The binder covers a largely helical surface of a bacterial phospholipase D, together with the adjoining loops, where aromatic side chains lie among polar and charged ones. It is a 113-residue nanobody (VHH), numbered here sequentially along the chain.

Target sequence: MKFCLSALIVCFWLFYPGAIQAYDIGLHDTPVSVYFSPRGGAQQAIVDAIGQAKKTLYVQAYSFTSAPIAKALVDASRRGVKVEALLDKSQRKATYTGATFLKNEGIPVWIDDKHAIAHNKVMIIDGVIVVTGSFNFTKAAEEKNAENLLIIRDPGLAKLYMDNWDRHREHSEEY

Starting nanobody sequence: DVQLVESGGGLVQPGGSLRLSCAASESTVGDYAMAWYRQGPGEQRELVAVIFISGNLLYADSVKGRFTISRDNAKNMVYLLMSNLRPEDTAVYYCNRIFDGPWGQGTQVTVSS

The predicted pose of the binder on its target:
Amino acid sequence: MKFCLSALIVCFWLFYPGAIQAYDIGLHDTPVSVYFSPRGGAQQAIVDAIGQAKKTLYVQAYSFTSAPIAKALVDASRRGVKVEALLDKSQRKATYTGATFLKNEGIPVWIDDKHAIAHNKVMIIDGVIVVTGSFNFTKAAEEKNAENLLIIRDPGLAKLYMDNWDRHREHSEEY
Amino acid sequence: DVQLVESGGGLVQPGGSLRLSCAASESTVGDYAMAWYRQGPGEQRELVAVIFISGNLLYADSVKGRFTISRDNAKNMVYLLMSNLRPEDTAVYYCNRIFDGPWGQGTQVTVSS
């Protein structure tokens, strides 16, 4: 019983506020596809990954104006995939935006306005696939910009990204 | 990839009507959200109306109750029926596939007595 009290004191010091927040993981035999814009096929790879979604698809985006990606998300929702989007506050304004599109297509949209910029370009698919990189979901990101895109199949990584998506959704407002 | 060609513009008196047409070069009208934009003299291009994939509609406040967007998927056409036209509706009208479609030459609508 005396050893349990000593272990509690040591555990308290190990979890002191301000500790490093990195999530170190090992990737072993993990499938990864890498794309580079311009015209490296990242947009089509995103469309194809969405097309294979079976259960869930969570979007976390800064800019969202690609017609093929937008269509793929709507098609996934119509197949019964649970599609939800978390967008930057810049997507709330203007006459027509990605938020307006998704809402009018029946996809739940949340606006994250608690940051200077919500700058992620992320999709989490079926709890196992992570789409990430510099690639905003736009035509310009495929055709004109220098971008990188990773598509990573790893449940451990997907859970880390999903936890972060949930954390930001908690302070977001429905659009 | 897709080409959009606008037509049906012209000169009309205030209170008149016009029907704009948009022909798409490939099957896109039923699979994407389609929109009409307009650009007045010295103005930036502004959204006028949207028909979503779902069939939901969105109009700019300045045209609500006067303009109607519709589509014909079999003909691959989008339409804008403009009624009770006003001088401030004078503009070049463009259709576009949301978001990333190309811009055509547009069709001029002039409302003048």

All structures and effects described are computational predictions, and none has been tested experimentally. At the start, CDR1 lies against target A67, K71 and F101, CDR2 extends from target Y96 to N104 and E105, and CDR3 reaches target T65, A67, Y96, F101 and K139. Each mutant is made from the reference, the best design so far, and is compared with it.

The interaction made by the Y32K mutant is predicted to lose much of its strength against the starting design. Binder Y32, in CDR1, rests on target A67 and K71, whereas the lysine mutant cannot be placed reliably. Replacing an aromatic ring with a positive charge beside a target lysine plausibly costs packing and adds repulsion.

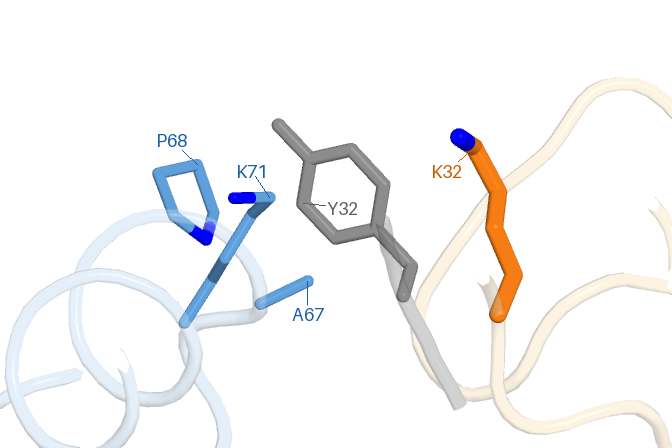
Y32K beside target A67, P68 and K71, with the old side chain in gray, the new one in orange and target residues in blue. Only one of the repeated predictions is pictured each time, with dashes for its possible hydrogen bonds; the text goes by what most predictions agree on, which may be fewer bonds.

Scoring V50E suggests better binding to the target. The CDR2 valine only packs against target Y96, while glutamate keeps that contact and adds a hydrogen bond to it. Engaging the tyrosine's polar character as well as its ring appears to outweigh a lost hydrogen bond from binder S54 to the target N104 backbone. V50E is carried forward.

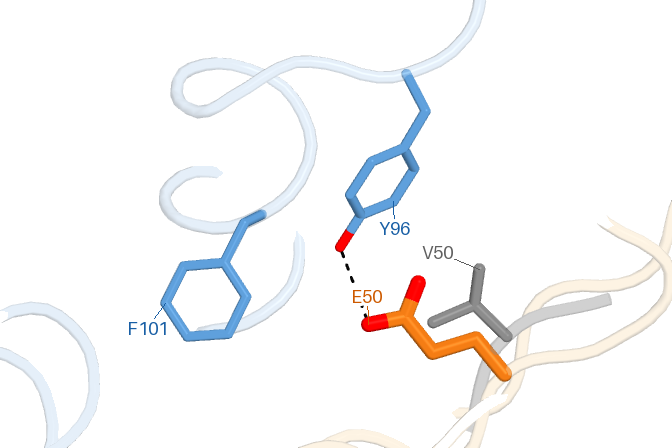
V50E with target Y96 and F101.

Here F52Q+D100W sharply lowers predicted binding. In the reference, binder F52 lies across target Y96, F101, N104 and E105, and binder D100 forms hydrogen bonds with target A67 and K139. The mutant has no dependable binding arrangement. Either the lost CDR2 ring or the added CDR3 bulk could be responsible.

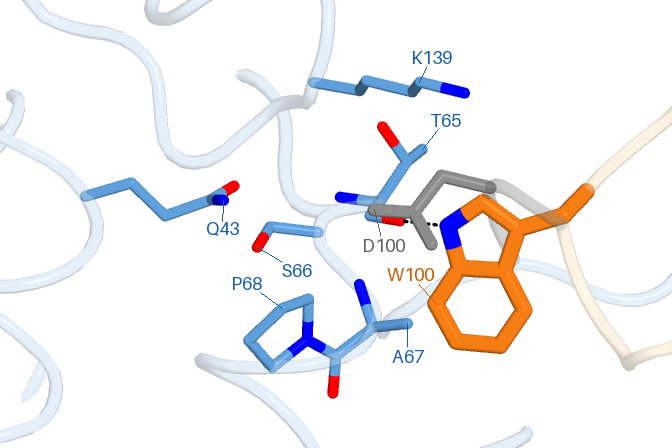
D100W among target T65, S66, A67, P68 and K139.

In modelled binding, the F52A+G101D mutant outperforms the reference. Binder A52 gives up target Y96 and F101 but still touches N104 and E105, and binder E50 gains a hydrogen bond to target N104. In CDR3, where glycine had no stable contact, D101 forms a salt bridge with target K139. The new polar interactions may more than repay the lost aromatic packing, although neither mutation is tested alone. Both enter the reference.

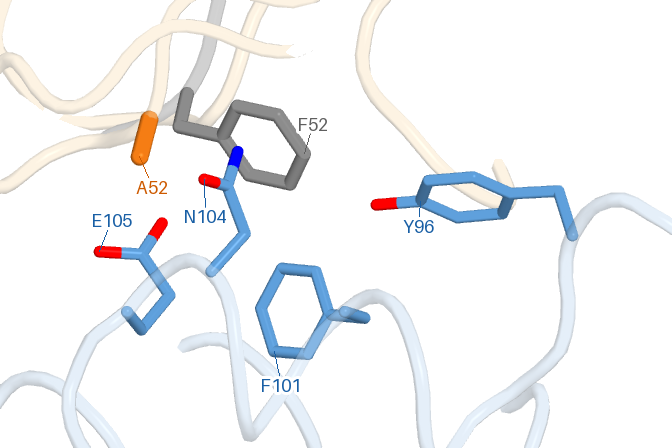
F52A with target Y96, F101, N104 and E105.

The computed effect of D31E+Y32I on target engagement is a large reduction. Binder residue 31 only grazes target K71 as either acid, while residue 32 exchanges its contact with target K71 for one with A67. Binder L58 and D101 also lose packing on target N104 and K139, respectively. A short, branched isoleucine may lack the reach of tyrosine, but its share of the loss is not isolated.

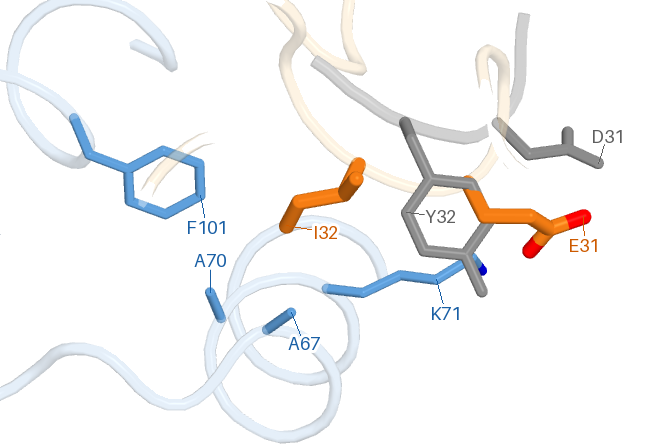
D31E+Y32I beside target A67, A70, K71 and F101.

Y32K+F99S is expected to render the nanobody far less potent at binding the target. Binder Y32 leans on target K71 in the reference, and binder F99 sits among target T65, A67, A70, Y96, T97 and F101. With both rings removed, no credible complex emerges. Y32K was already damaging alone, so the cost of the serine cannot be read from this pair.

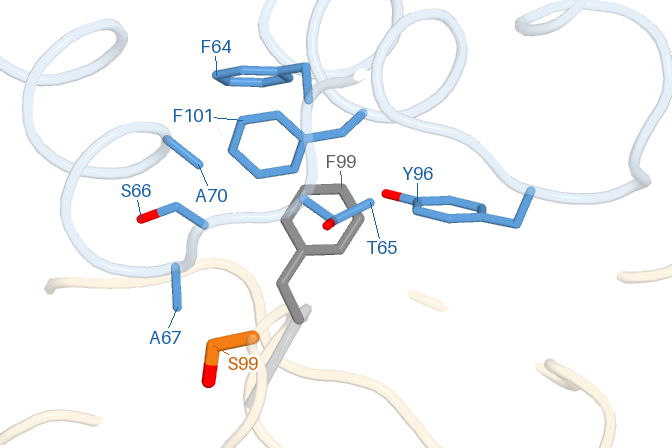
F99S laid onto the reference pose, with target F64, T65, A67, A70, Y96 and F101.

The modelled interaction of the A52H mutant is much weaker than that of the reference. Alanine fits against target N104 and E105, but histidine leaves the nanobody's placement uncertain. Size alone is an incomplete explanation, since phenylalanine occupied this position in earlier designs. A polar ring may be poorly accommodated in the present interface.

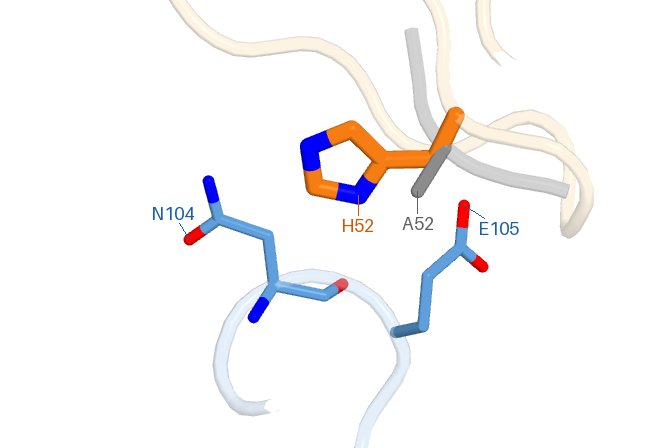
A52H next to target N104 and E105.

Assessment of F99Y suggests much poorer predicted binding. The tyrosine retains contact with target T65, A67, A70 and F101 and forms hydrogen bonds to the backbone of target T97 and G98, but packing on Y96 and T97 disappears. Accommodating the hydroxyl may shift the ring, and new hydrogen bonds need not repay the cost of removing a polar group from water.

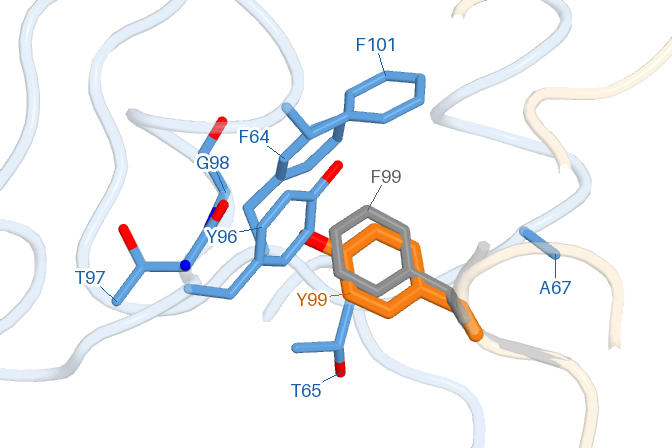
F99Y among target T65, A67, Y96, T97, G98 and F101.

At the same position, F99M greatly lowers computed binding. The broad contact of phenylalanine with the target, from T65 and A70 across to Y96 and F101, gives way to an ill-defined complex. Methionine is hydrophobic but flexible, which suggests that this site needs a flat, rigid surface as well as nonpolar character.

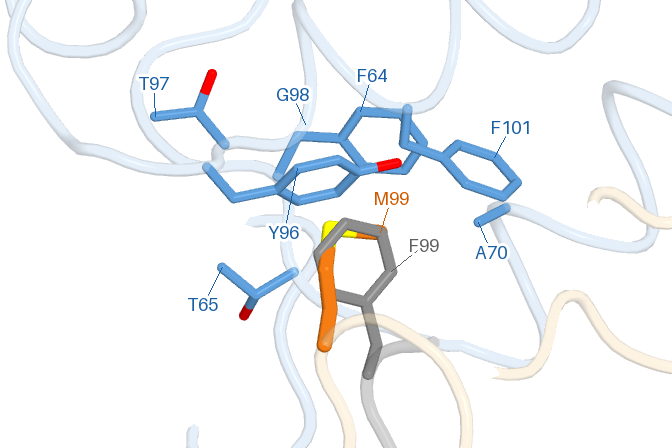
F99M among target F64, T65, A70, Y96 and F101.

The I53T mutant's predicted binding surpasses that of the reference. Isoleucine in CDR2 touches target V74, R78 and E105, and its backbone forms a hydrogen bond with E105. Threonine gives up V74 and R78 but adds a side-chain hydrogen bond to E105, whose carboxylate is a natural partner for a hydroxyl. Binder S54 also regains its bond to the target N104 backbone, and the binder D31 backbone bonds to target K71. I53T is retained.

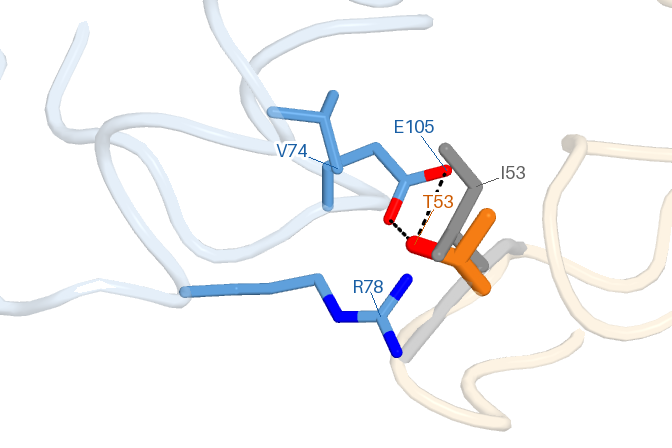
I53T with target V74, R78 and E105.

With S54Y, modelled target engagement is reduced relative to the reference. Serine forms hydrogen bonds with the target N104 backbone and, through its own backbone, with target E105. Tyrosine instead lies against target R78 and bonds to its backbone, while binder T53 loses packing on E105. The larger residue seems to draw CDR2 away from its polar partners.

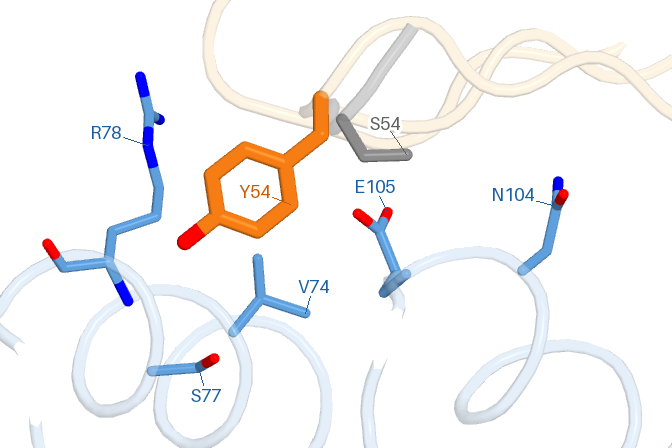
S54Y near target V74, R78, N104 and E105.

Y32M is predicted to leave the nanobody about as potent at binding as the reference. Methionine preserves the contact with target K71 and also reaches target F101, while binder D31 trades its hydrogen bond to K71 for packing. A long, uncharged side chain can apparently stand in for the ring here. With no clear gain, the reference keeps Y32.

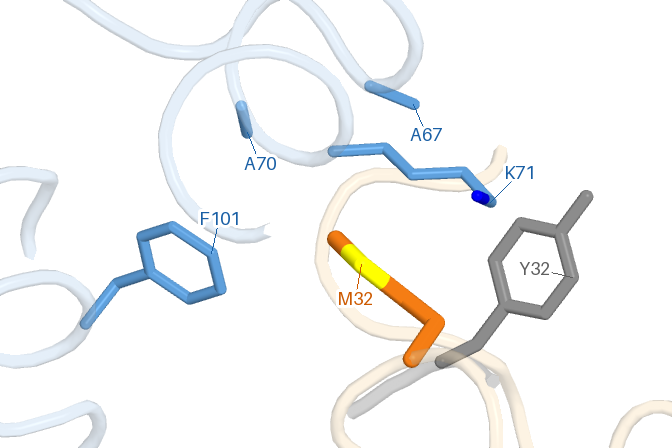
Y32M beside target A67, A70, K71 and F101.

The interaction made by the F99I mutant loses a great deal of predicted strength. Phenylalanine contacts target T65, A67, A70, Y96 and F101, whereas isoleucine yields no trustworthy orientation on the target. As with methionine at this position, an aliphatic side chain seems unable to replace the aromatic face.

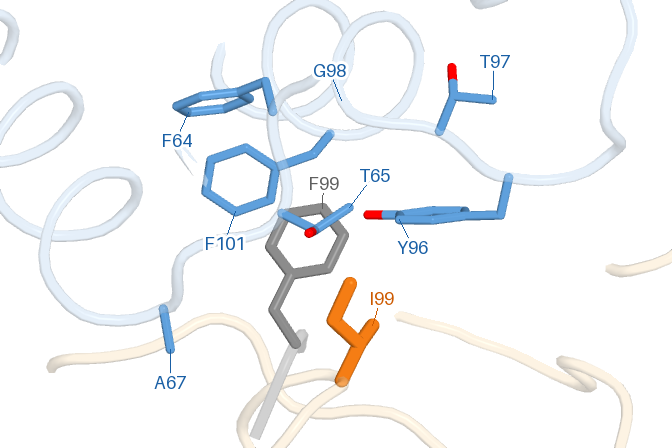
F99I superimposed on the reference pose, with target F64, T65, A67, Y96 and F101.

Scoring S54F+L57E predicts far poorer binding to the target. Binder F54 rests on target R78 and lacks the serine's hydrogen bonds to target N104 and E105, and binder A52 and T53 both lose packing on E105. Binder residue 57 has only marginal contact with target N104 before and after. The resemblance to S54Y implicates the ring, although the added glutamate may contribute.

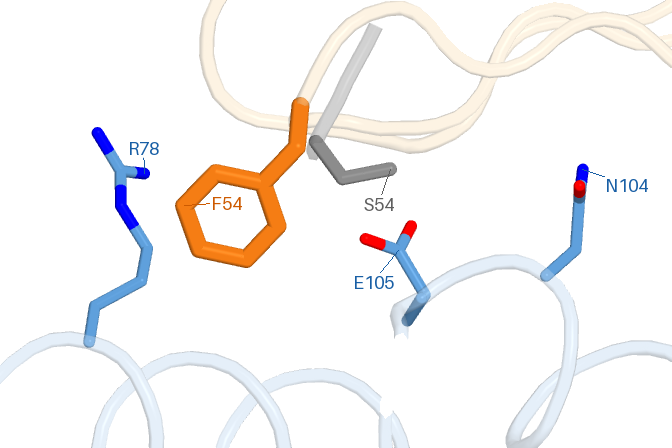
S54F with target R78, N104 and E105.

Here L58Y+F99W raises predicted binding. Leucine touched only target Y96, while binder Y58 also covers target T95 and T100 and forms a hydrogen bond with the Y96 backbone. Binder W99 gives up target A67 but adds F64, T97 and G98, and binder Y32 settles against target A67 and A70, bonding to the A67 backbone. The larger aromatic surfaces probably fit the target loops more fully, though their contributions cannot be separated. Both mutations are carried forward.

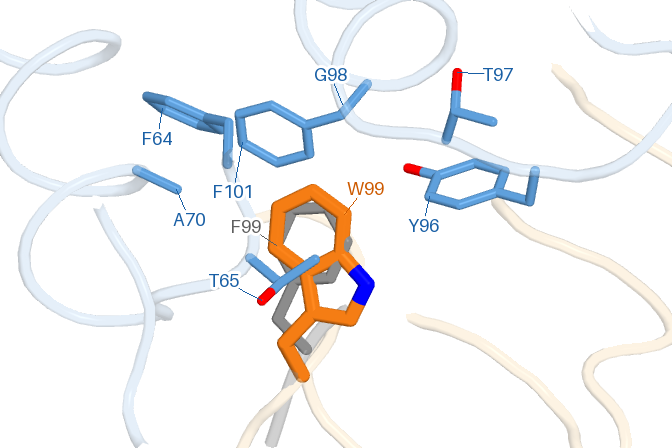
F99W among target F64, T65, A70, Y96, T97, G98 and F101.

The computed binding of the N56H+D100M mutant falls far below that of the reference. Binder H56 still touches target N104 but lacks the asparagine's hydrogen bond to its backbone. Binder M100 contacts target A67 as aspartate did, yet binder Y32 loses its hold on target A67 and A70. The loss may arise at either site or at both.

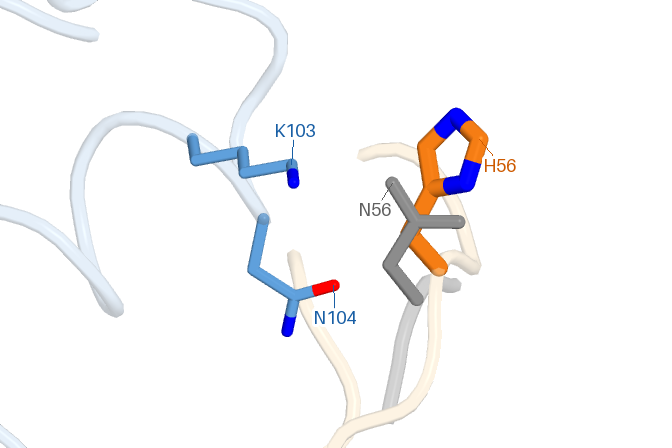
N56H beside target K103 and N104.

The predicted effect of D31Y+T53N is greatly reduced target engagement. Binder residue 31 remains at the fringe of the interface. Binder N53 keeps the backbone hydrogen bond to target E105 but exchanges the threonine's side-chain bond and packing there for a bond to target R78. Binder S54 gains contact with E105, while binder Y32 loses packing on target A67 and A70. Removal of the threonine hydroxyl and disturbance of CDR1 are both plausible causes.

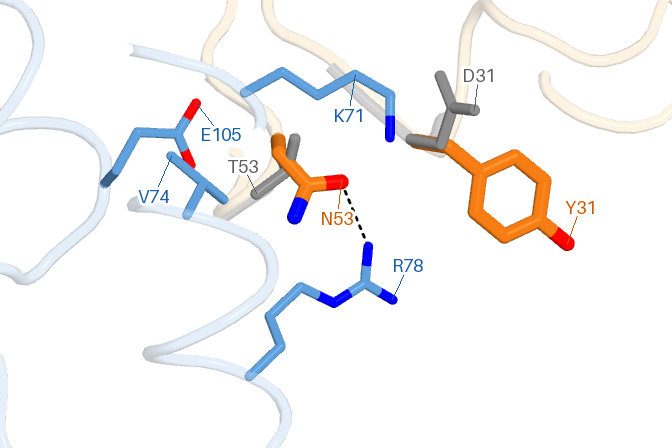
D31Y+T53N with target K71, V74, R78 and E105.

The best design overall carries V50E+F52A+I53T+L58Y+F99W+G101D. It is predicted to bind far better than the starting nanobody, and its interface is modelled with confidence.

Final nanobody sequence: DVQLVESGGGLVQPGGSLRLSCAASESTVGDYAMAWYRQGPGEQRELVAEIATSGNLYYADSVKGRFTISRDNAKNMVYLLMSNLRPEDTAVYYCNRIWDDPWGQGTQVTVSS

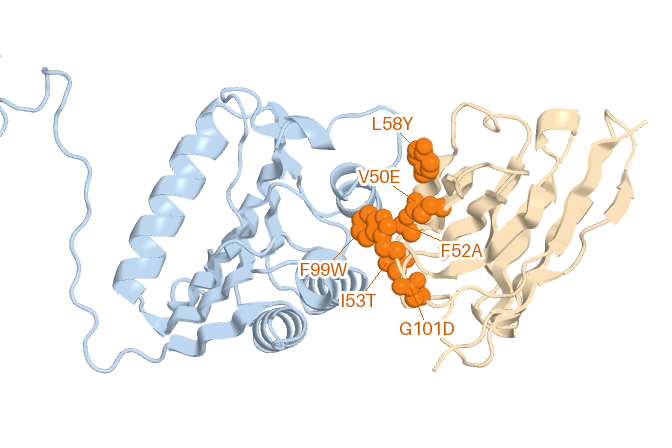
The final complex, with the target in pale blue, the binder in pale orange and side chains that differ from the start as orange spheres.

Against this target, the predictions favor an aromatic core flanked by specific polar contacts. Binder position 99 needs a large, mostly nonpolar ring, phenylalanine or tryptophan, between target T65, A70, Y96 and F101. The best design pairs W99 with Y58, which joins binder L47, E50 and I98 around target Y96. Along target N104 and E105, the favored CDR2 has a small A52 and the short hydrogen-bonding residues T53, S54 and N56, with E50 linking target Y96 and N104. Binder position 32 suits tyrosine or methionine against target K71, and binder D101, introduced together with A52, complements the charge of target K139.

The predictions disfavor methionine, isoleucine or tyrosine at binder position 99, lysine at 32, histidine at 52 and aromatic rings at 54. Replacements of binder D31, N56, L57 and D100 fare poorly only as members of pairs, so the evidence against them is weaker. An added hydrogen bond is not sufficient in itself: as F99Y and S54Y show, it can accompany weaker predicted binding when contacts with target Y96 or with N104 and E105 are given up.